# Shaping a nanobody against an HNH nuclease domain protein

The starting design was a 114-residue nanobody directed at an HNH nuclease domain-containing protein from a Poribacteria bacterium.

Target sequence: MSSSYISPVTRQLVAERAKRRCEYCQTQELMLGMPLEIEHIDPEVAGGSSDEFNLCLACPSCNRYKGIRTNGVDEETDDTASLFHPRQQEWQAHFSWRQNGLYLVGLTPSGRATIVTLQMNNSFVVRSRRAWAAAGWHPPQD

Starting nanobody: QVQLVETGGGLVQPGGSLRLSCTASGFTVRTSLMTWYRQAPGKQRELVAVILPGDGTTNYTDSVRGRFTISRDNTKNMVYLQMNSLKPEDTAVYYCNVVRGGSWGQGTQVTVSS

Folding the sequences together gives this model.
Amino acid sequence: MSSSYISPVTRQLVAERAKRRCEYCQTQELMLGMPLEIEHIDPEVAGGSSDEFNLCLACPSCNRYKGIRTNGVDEETDDTASLFHPRQQEWQAHFSWRQNGLYLVGLTPSGRATIVTLQMNNSFVVRSRRAWAAAGWHPPQD
Amino acid sequence: QVQLVETGGGLVQPGGSLRLSCTASGFTVRTSLMTWYRQAPGKQRELVAVILPGDGTTNYTDSVRGRFTISRDNTKNMVYLQMNSLKPEDTAVYYCNVVRGGSWGQGTQVTVSS
């Protein structure tokens, strides 16, 4: 529940700029069967604004696991890293797909920390990606 | 290399009209998500209107709905904001922007004085 209003025009901007995909794991809204969610990148409880520069589109799974976190642990280096920031960073600099879209691979400390923290390779989502990839719908080609 | 140049602002009486223009270079307006924002003195920049790539669906913040119209000319690579029934609270610097464009222009001042 947000304490500040996000107008319909802002909601439309956020969804359309994300091409209706989760900006963390690229899950497409059309294939998910439920709406993607507007997420505060810097959470409201930590003073994050509802300006569109602090908003992204996220699937329920990524949103739930992220919670109010803005950093996580990079298991490769054991260092704390900032989570991937959809408004400030390029997705393809931090992530890639393996096994024809089944698994995300982190290319940077932020990418790796984000995958682990948001559990972006959990068994439910990997099962879904397998079906989508077999149908030729995943990963997104742009 | 993306550049956005806003023109058409000015001083107008309440109830008047203005048409703002945005000249875009370095990208194609038709295939881009184009926006207008405004910033009044002492306030945060706020989203005013959007026009979607392709079919040109538009949307507006509540305070301007029915008074402002965003449009584009794809052959001239320009975006417009027609502002009717202007009110003193519309006084602001107006900016056009493209999602993922990275930078803002100087904007154009609109002043509605009674």

Residues are numbered sequentially along each chain, without an antibody numbering scheme. All structures and binding outcomes here were computed, and none was tested experimentally.

The nanobody sat against a helical stretch of the target. Its framework L47 and CDR2 V50 covered target V9 and L13, while its CDR1 L33 lay against L13 and R17. Binder L52 touched target E16, and V99 in CDR3 touched R17. Binder N59 rested on target V9 and hydrogen-bonded to Q12, and framework Y37 hydrogen-bonded to target E52.

## 1. V50->I

Binder V50, in CDR2, lay against target V9 and L13. The V50->I form was predicted to grip the target far more tightly than the starting design. Isoleucine kept those contacts and also reached Q12, so its extra carbon probably filled space beside the hydrophobic patch. This variant became the running best.

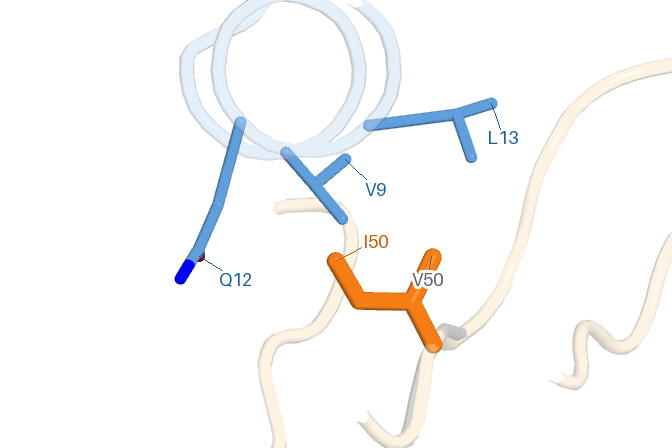
V50->I beside target V9, Q12 and L13, with the old side chain gray, the new one orange and target residues blue. Dashes in these pictures mark polar contacts in a single prediction; the text goes by what most predictions agree on, which may be fewer bonds.

## 2. L33->K + N59->S

Binder L33 touched target L13, E16 and R17, while N59 touched V9 and hydrogen-bonded to Q12. With L33->K + N59->S included, the binder was expected to fall far below the running best. No reliable pose emerged. Lysine may have been repelled by R17, or serine may have been too short to replace asparagine, but the effects could not be separated. Both changes were dropped.

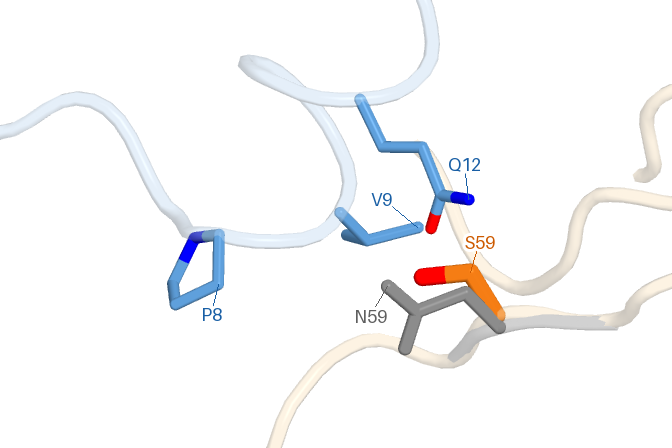
N59->S near target P8, V9 and Q12, with the variant overlaid on the earlier design's pose.

## 3. R100->L

Binder R100, in CDR3, only brushed target R17 and E23. In the model, R100->L left the binder worse at binding the target. Leucine found no lasting contact. Arginine's reach, or its attraction to acidic E23, may have mattered more than its light contacts suggested, and it was retained.

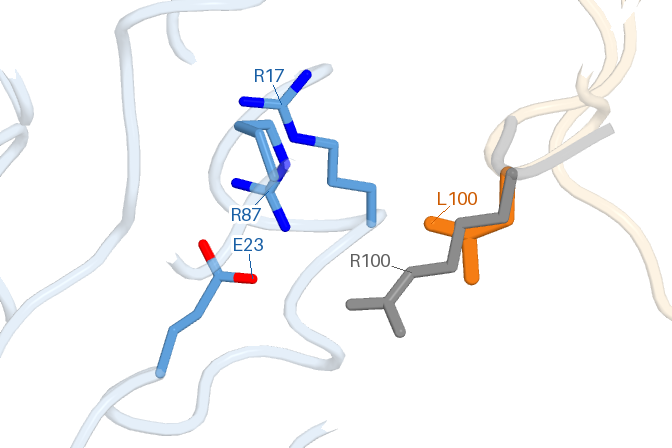
R100->L with target R17, E23 and R87.

## 4. T35->Q

Binder T35, in CDR1, grazed target L13. After T35->Q, the complex was predicted to form about as readily as before. The longer glutamine settled against L13, but placing a polar amide by a hydrophobic residue may have offset the closer fit. Threonine stayed.

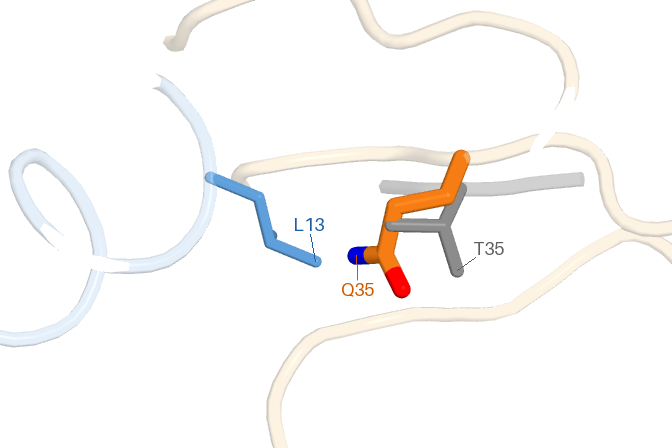
T35->Q beside target L13.

## 5. V99->I

Binder V99 rested against target R17. With V99->I, computed affinity remained near that of the running best. Isoleucine kept R17 and added L13, while binder W104 lost a contact with target F53. The gain and loss may have cancelled, and the change was not adopted.

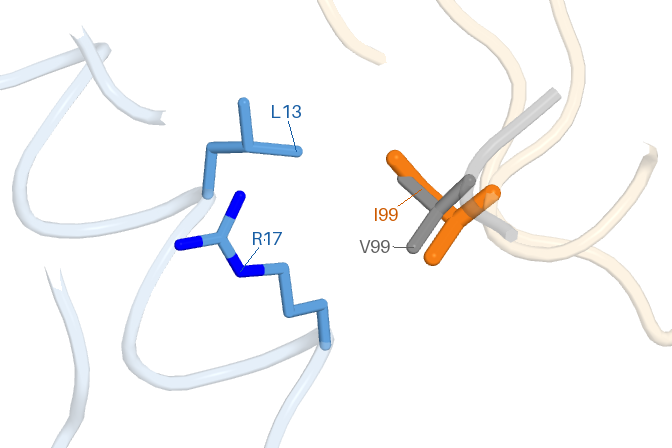
V99->I with target L13 and R17.

## 6. L52->S + T58->S

In CDR2, binder L52 lay against target E16, and T58 had no consistent target contact. Following L52->S + T58->S, the binder was predicted to bind more tightly.

S52 hydrogen-bonded to target Q12 and E16, whereas S58 merely grazed Q12. The binder's T57 backbone gained a hydrogen bond to Q12, D62 gained one to target Y5, and N59 reached target P8. Contacts from binder L33 to L13 and W104 to F53 disappeared. A small hydroxyl side chain plausibly suited this polar surface, although this variant alone could not apportion credit. Both changes entered the running best.

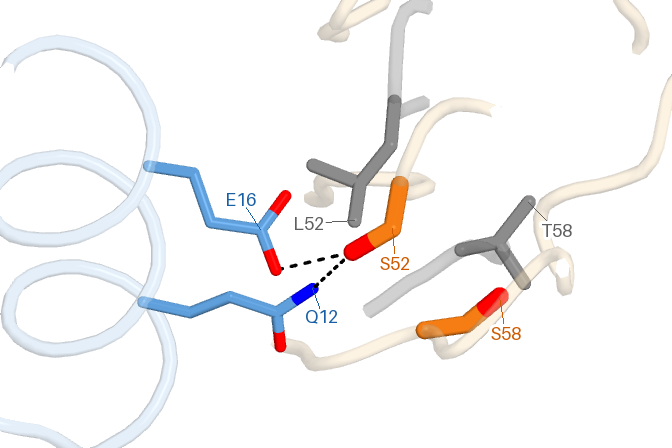
L52->S + T58->S with target Q12 and E16.

## 7. L33->H

Binder L33 now touched target E16 and R17. The L33->H form was predicted to grip the target about as tightly as the running best. Histidine lay against E16 and hydrogen-bonded to it, but left R17. Binder V99 picked up target L13, and R100 picked up R17 and K19. These contacts apparently amounted to an even exchange, and the change was set aside.

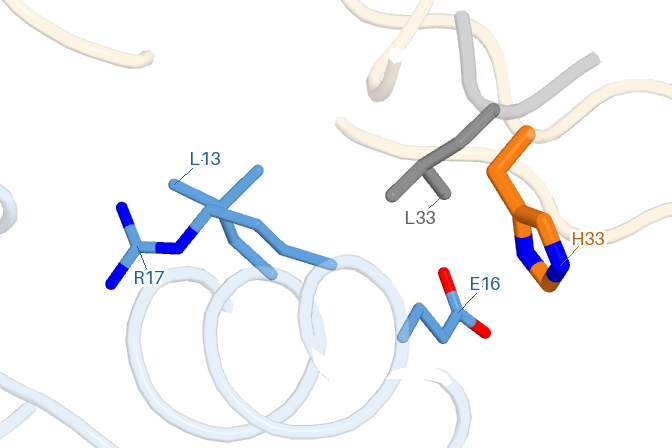
L33->H with target L13, E16 and R17.

## 8. V99->L

Binder V99 still leaned on target R17. With V99->L in place, the binder was expected to underperform the running best. Leucine touched L13 but lost R17. Valine and isoleucine, which both branch next to the backbone, had each held R17, suggesting that shape mattered as well as hydrophobicity. Valine was kept.

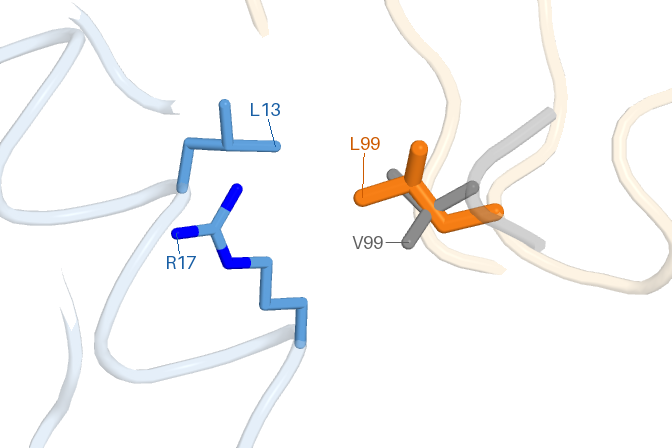
V99->L with target L13 and R17.

## 9. L33->P

Binder L33 lay across target E16 and R17. In the model, L33->P made the binder better at binding the target.

Proline touched only E16, but other binder residues gained contacts: I50 reached E16, V99 reached L13, and R100 hydrogen-bonded to the E16 backbone. Binder Y37 lost its packing against target E52. A more compact residue at 33 may have let the surrounding surface settle against the helix. The change was carried forward.

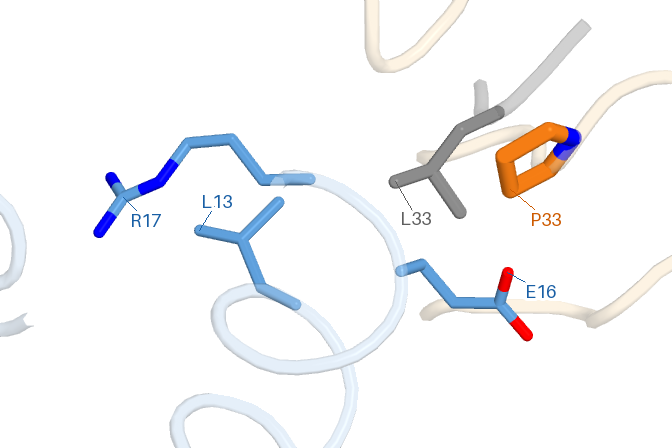
L33->P with target L13, E16 and R17.

## 10. I51->V

Binder I51, in CDR2, had only a glancing contact with target Q12. Once the binder underwent I51->V, its complex was predicted to form about as readily. Valine grazed Q12 in the same way, so the missing carbon probably contributed little to the interface. The running best kept isoleucine.

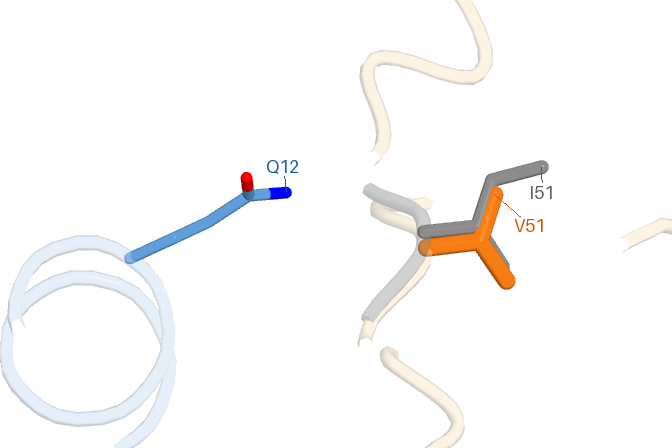
I51->V near target Q12.

## 11. T35->H

Binder T35 sat just within reach of target L13. Under T35->H, computed affinity dropped far below that of the running best. The model gave no dependable pose, leaving no contacts to explain the result. Since flexible glutamine had been tolerated in an earlier background, the rigid ring may have been too awkward for the space. The change was rejected.

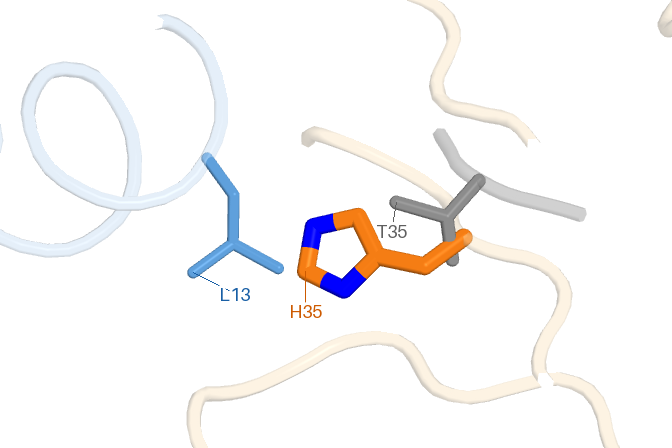
T35->H beside target L13.

## 12. V99->Q

Binder V99 now touched both target L13 and R17. Following V99->Q, the binder was predicted to bind far less tightly. Glutamine left R17 and scarcely met L13. Binder I50 lost target E16, and R100 lost both K19 and its bond to the E16 backbone. A flexible polar chain was probably a poor substitute for a compact hydrophobe that helped seat its neighbours. Valine remained.

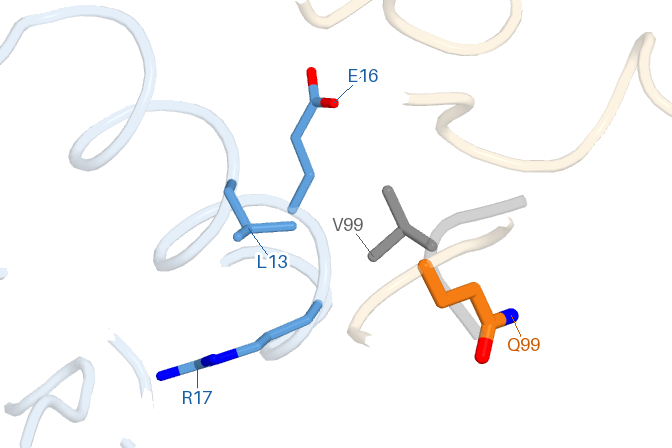
V99->Q with target L13, E16 and R17.

## 13. T35->V + S58->Y

Binder T35 brushed target L13, and S58 brushed Q12. The T35->V + S58->Y form was predicted to hold the target about as tightly as the running best. Both contacts stayed faint, while binder Y37 packed against target E52 and R100 against R17. Valine closely matches threonine's shape, and tyrosine probably pointed largely away from the target. Neither was adopted.

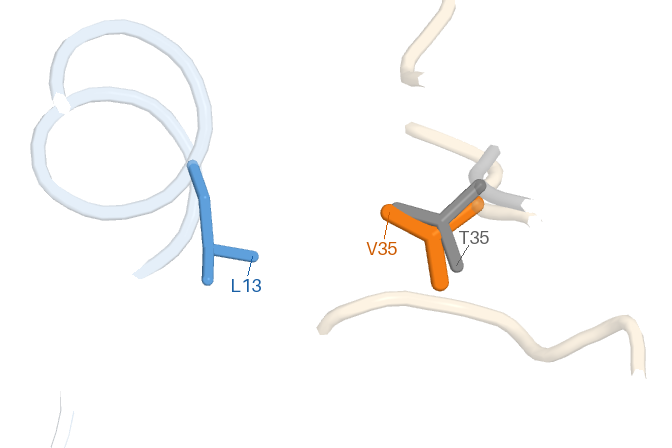
T35->V beside target L13.

## 14. I51->Q + S58->E

Binder I51 and S58 each lay at the fringe of target Q12. With I51->Q + S58->E included, the binder was expected to track the running best closely. Glutamine and glutamate also did no more than graze Q12. Both positions seemed too peripheral for added polarity or charge to matter, and the pair was left out.

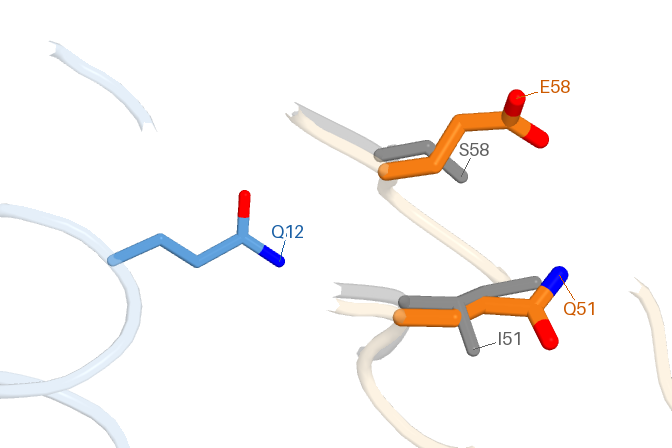
I51->Q + S58->E near target Q12.

## 15. P53->S

Binder P53, in CDR2, lightly touched target E16. In the model, P53->S left the binder no better or worse at binding. Serine made no persistent contact, and neighbouring S52 lost its hydrogen bonds to Q12 and E16. Binder Y37 gained packing against target E52, and R100 against R17. Either these compensated, or the S52 bonds were dispensable. Proline stayed.

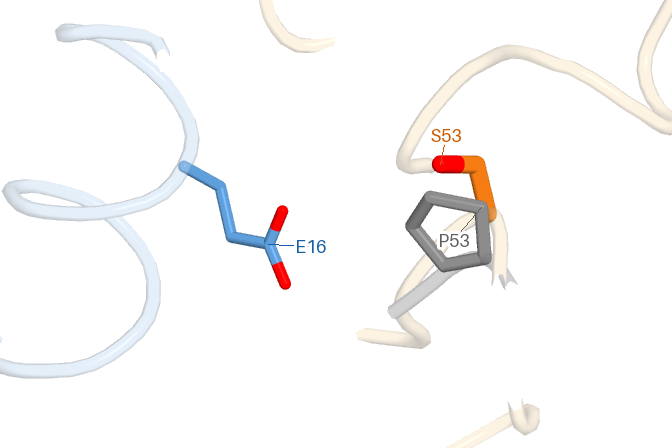
P53->S near target E16.

## 16. P33->T

Binder P33 rested on target E16. After P33->T, the complex was predicted to form about as readily as that of the running best. Threonine kept the contact and added a hydrogen bond to E16. Binder Y37 gained packing against target E52, while I50 lost E16 and V99 lost L13. Threonine's parity suggested that compactness mattered more here than proline's ring. The change was not kept.

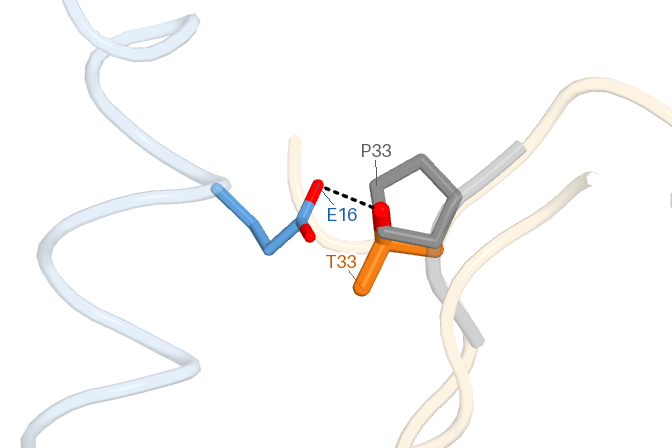
P33->T beside target E16.

## 17. S58->T

Binder S58 skimmed target Q12, and S58->T restored the starting residue. Computed affinity was essentially retained. Threonine skimmed Q12 too, and binder R100 gained contact with target R17. Position 58 therefore probably contributed little to the gain in variant 6. The running best kept serine.

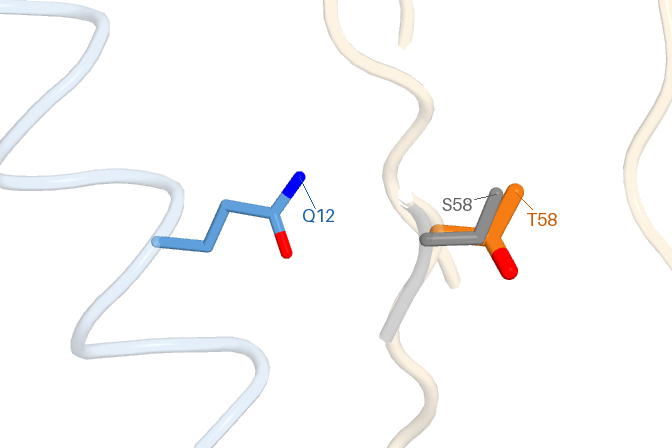
S58->T near target Q12.

## 18. S52->L

Binder S52 hydrogen-bonded to target Q12 and E16, and S52->L restored the starting leucine. Following this change, the binder was predicted to bind far less tightly.

Leucine pressed against Q12 and E16 but could not hydrogen-bond through its side chain. Binder N59 and the T57 backbone lost their bonds to Q12, and I50 lost E16. New packing of Y37 against target E52 and R100 against R17 did not make up for this. Since variant 15 had tolerated losing the S52 bonds, leucine's bulk probably did much of the harm by displacing CDR2. Serine was retained, and now appeared to be the main source of the gain in variant 6.

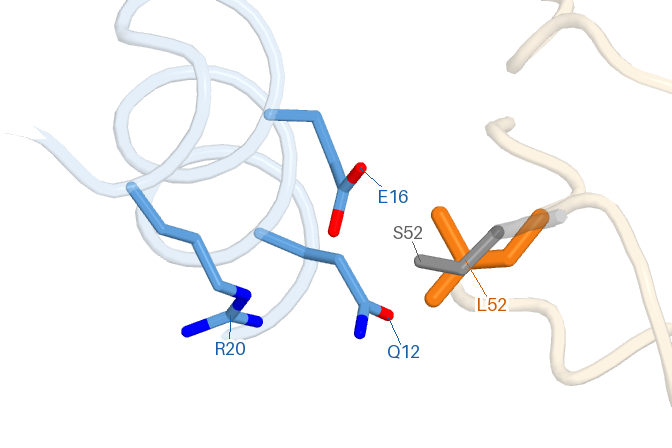
S52->L with target Q12, E16 and R20.

## The final design

The best design overall was variant 9, which carried L33->P + V50->I + L52->S + T58->S. It had a confidently modelled interface and was predicted to bind far better than the starting nanobody.

Final nanobody: QVQLVETGGGLVQPGGSLRLSCTASGFTVRTSPMTWYRQAPGKQRELVAIISPGDGTSNYTDSVRGRFTISRDNTKNMVYLQMNSLKPEDTAVYYCNVVRGGSWGQGTQVTVSS

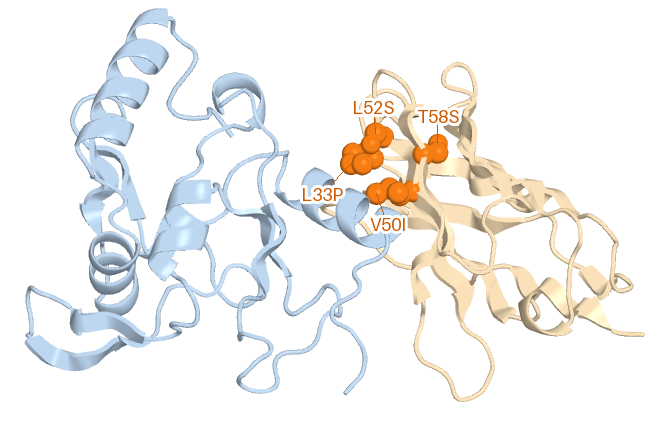
The final complex, with the target pale blue, the binder pale orange and side chains that differ from the start as orange spheres.

## What this target wants from a binder

The predictions favored aliphatic cover for target V9 and L13, supplied by binder L47 and I50, with isoleucine much preferred to valine at 50. Binder position 99 suited valine or isoleucine, which held target R17. Around target Q12 and E16, the predictions favored a small polar serine at binder 52 and a compact proline or threonine at 33. Arginine at 100 outdid leucine, and in the final model it bonded to the E16 backbone despite lying near the like charge of target K19.

Hydrogen bonds from binder N59 and the T57 backbone to target Q12, from Y37 to target E52, and from D62 to target Y5 completed the interface, though none was tested alone. Binder positions 51, 53 and 58 tolerated the changes tried.

The predictions argued against leucine at 52 or 100, histidine at 35, leucine or glutamine at 99, and lysine at 33 combined with serine at 59. Extra contacts often brought no predicted gain, and side chains whose size and polarity left their neighbours well seated appeared to serve best.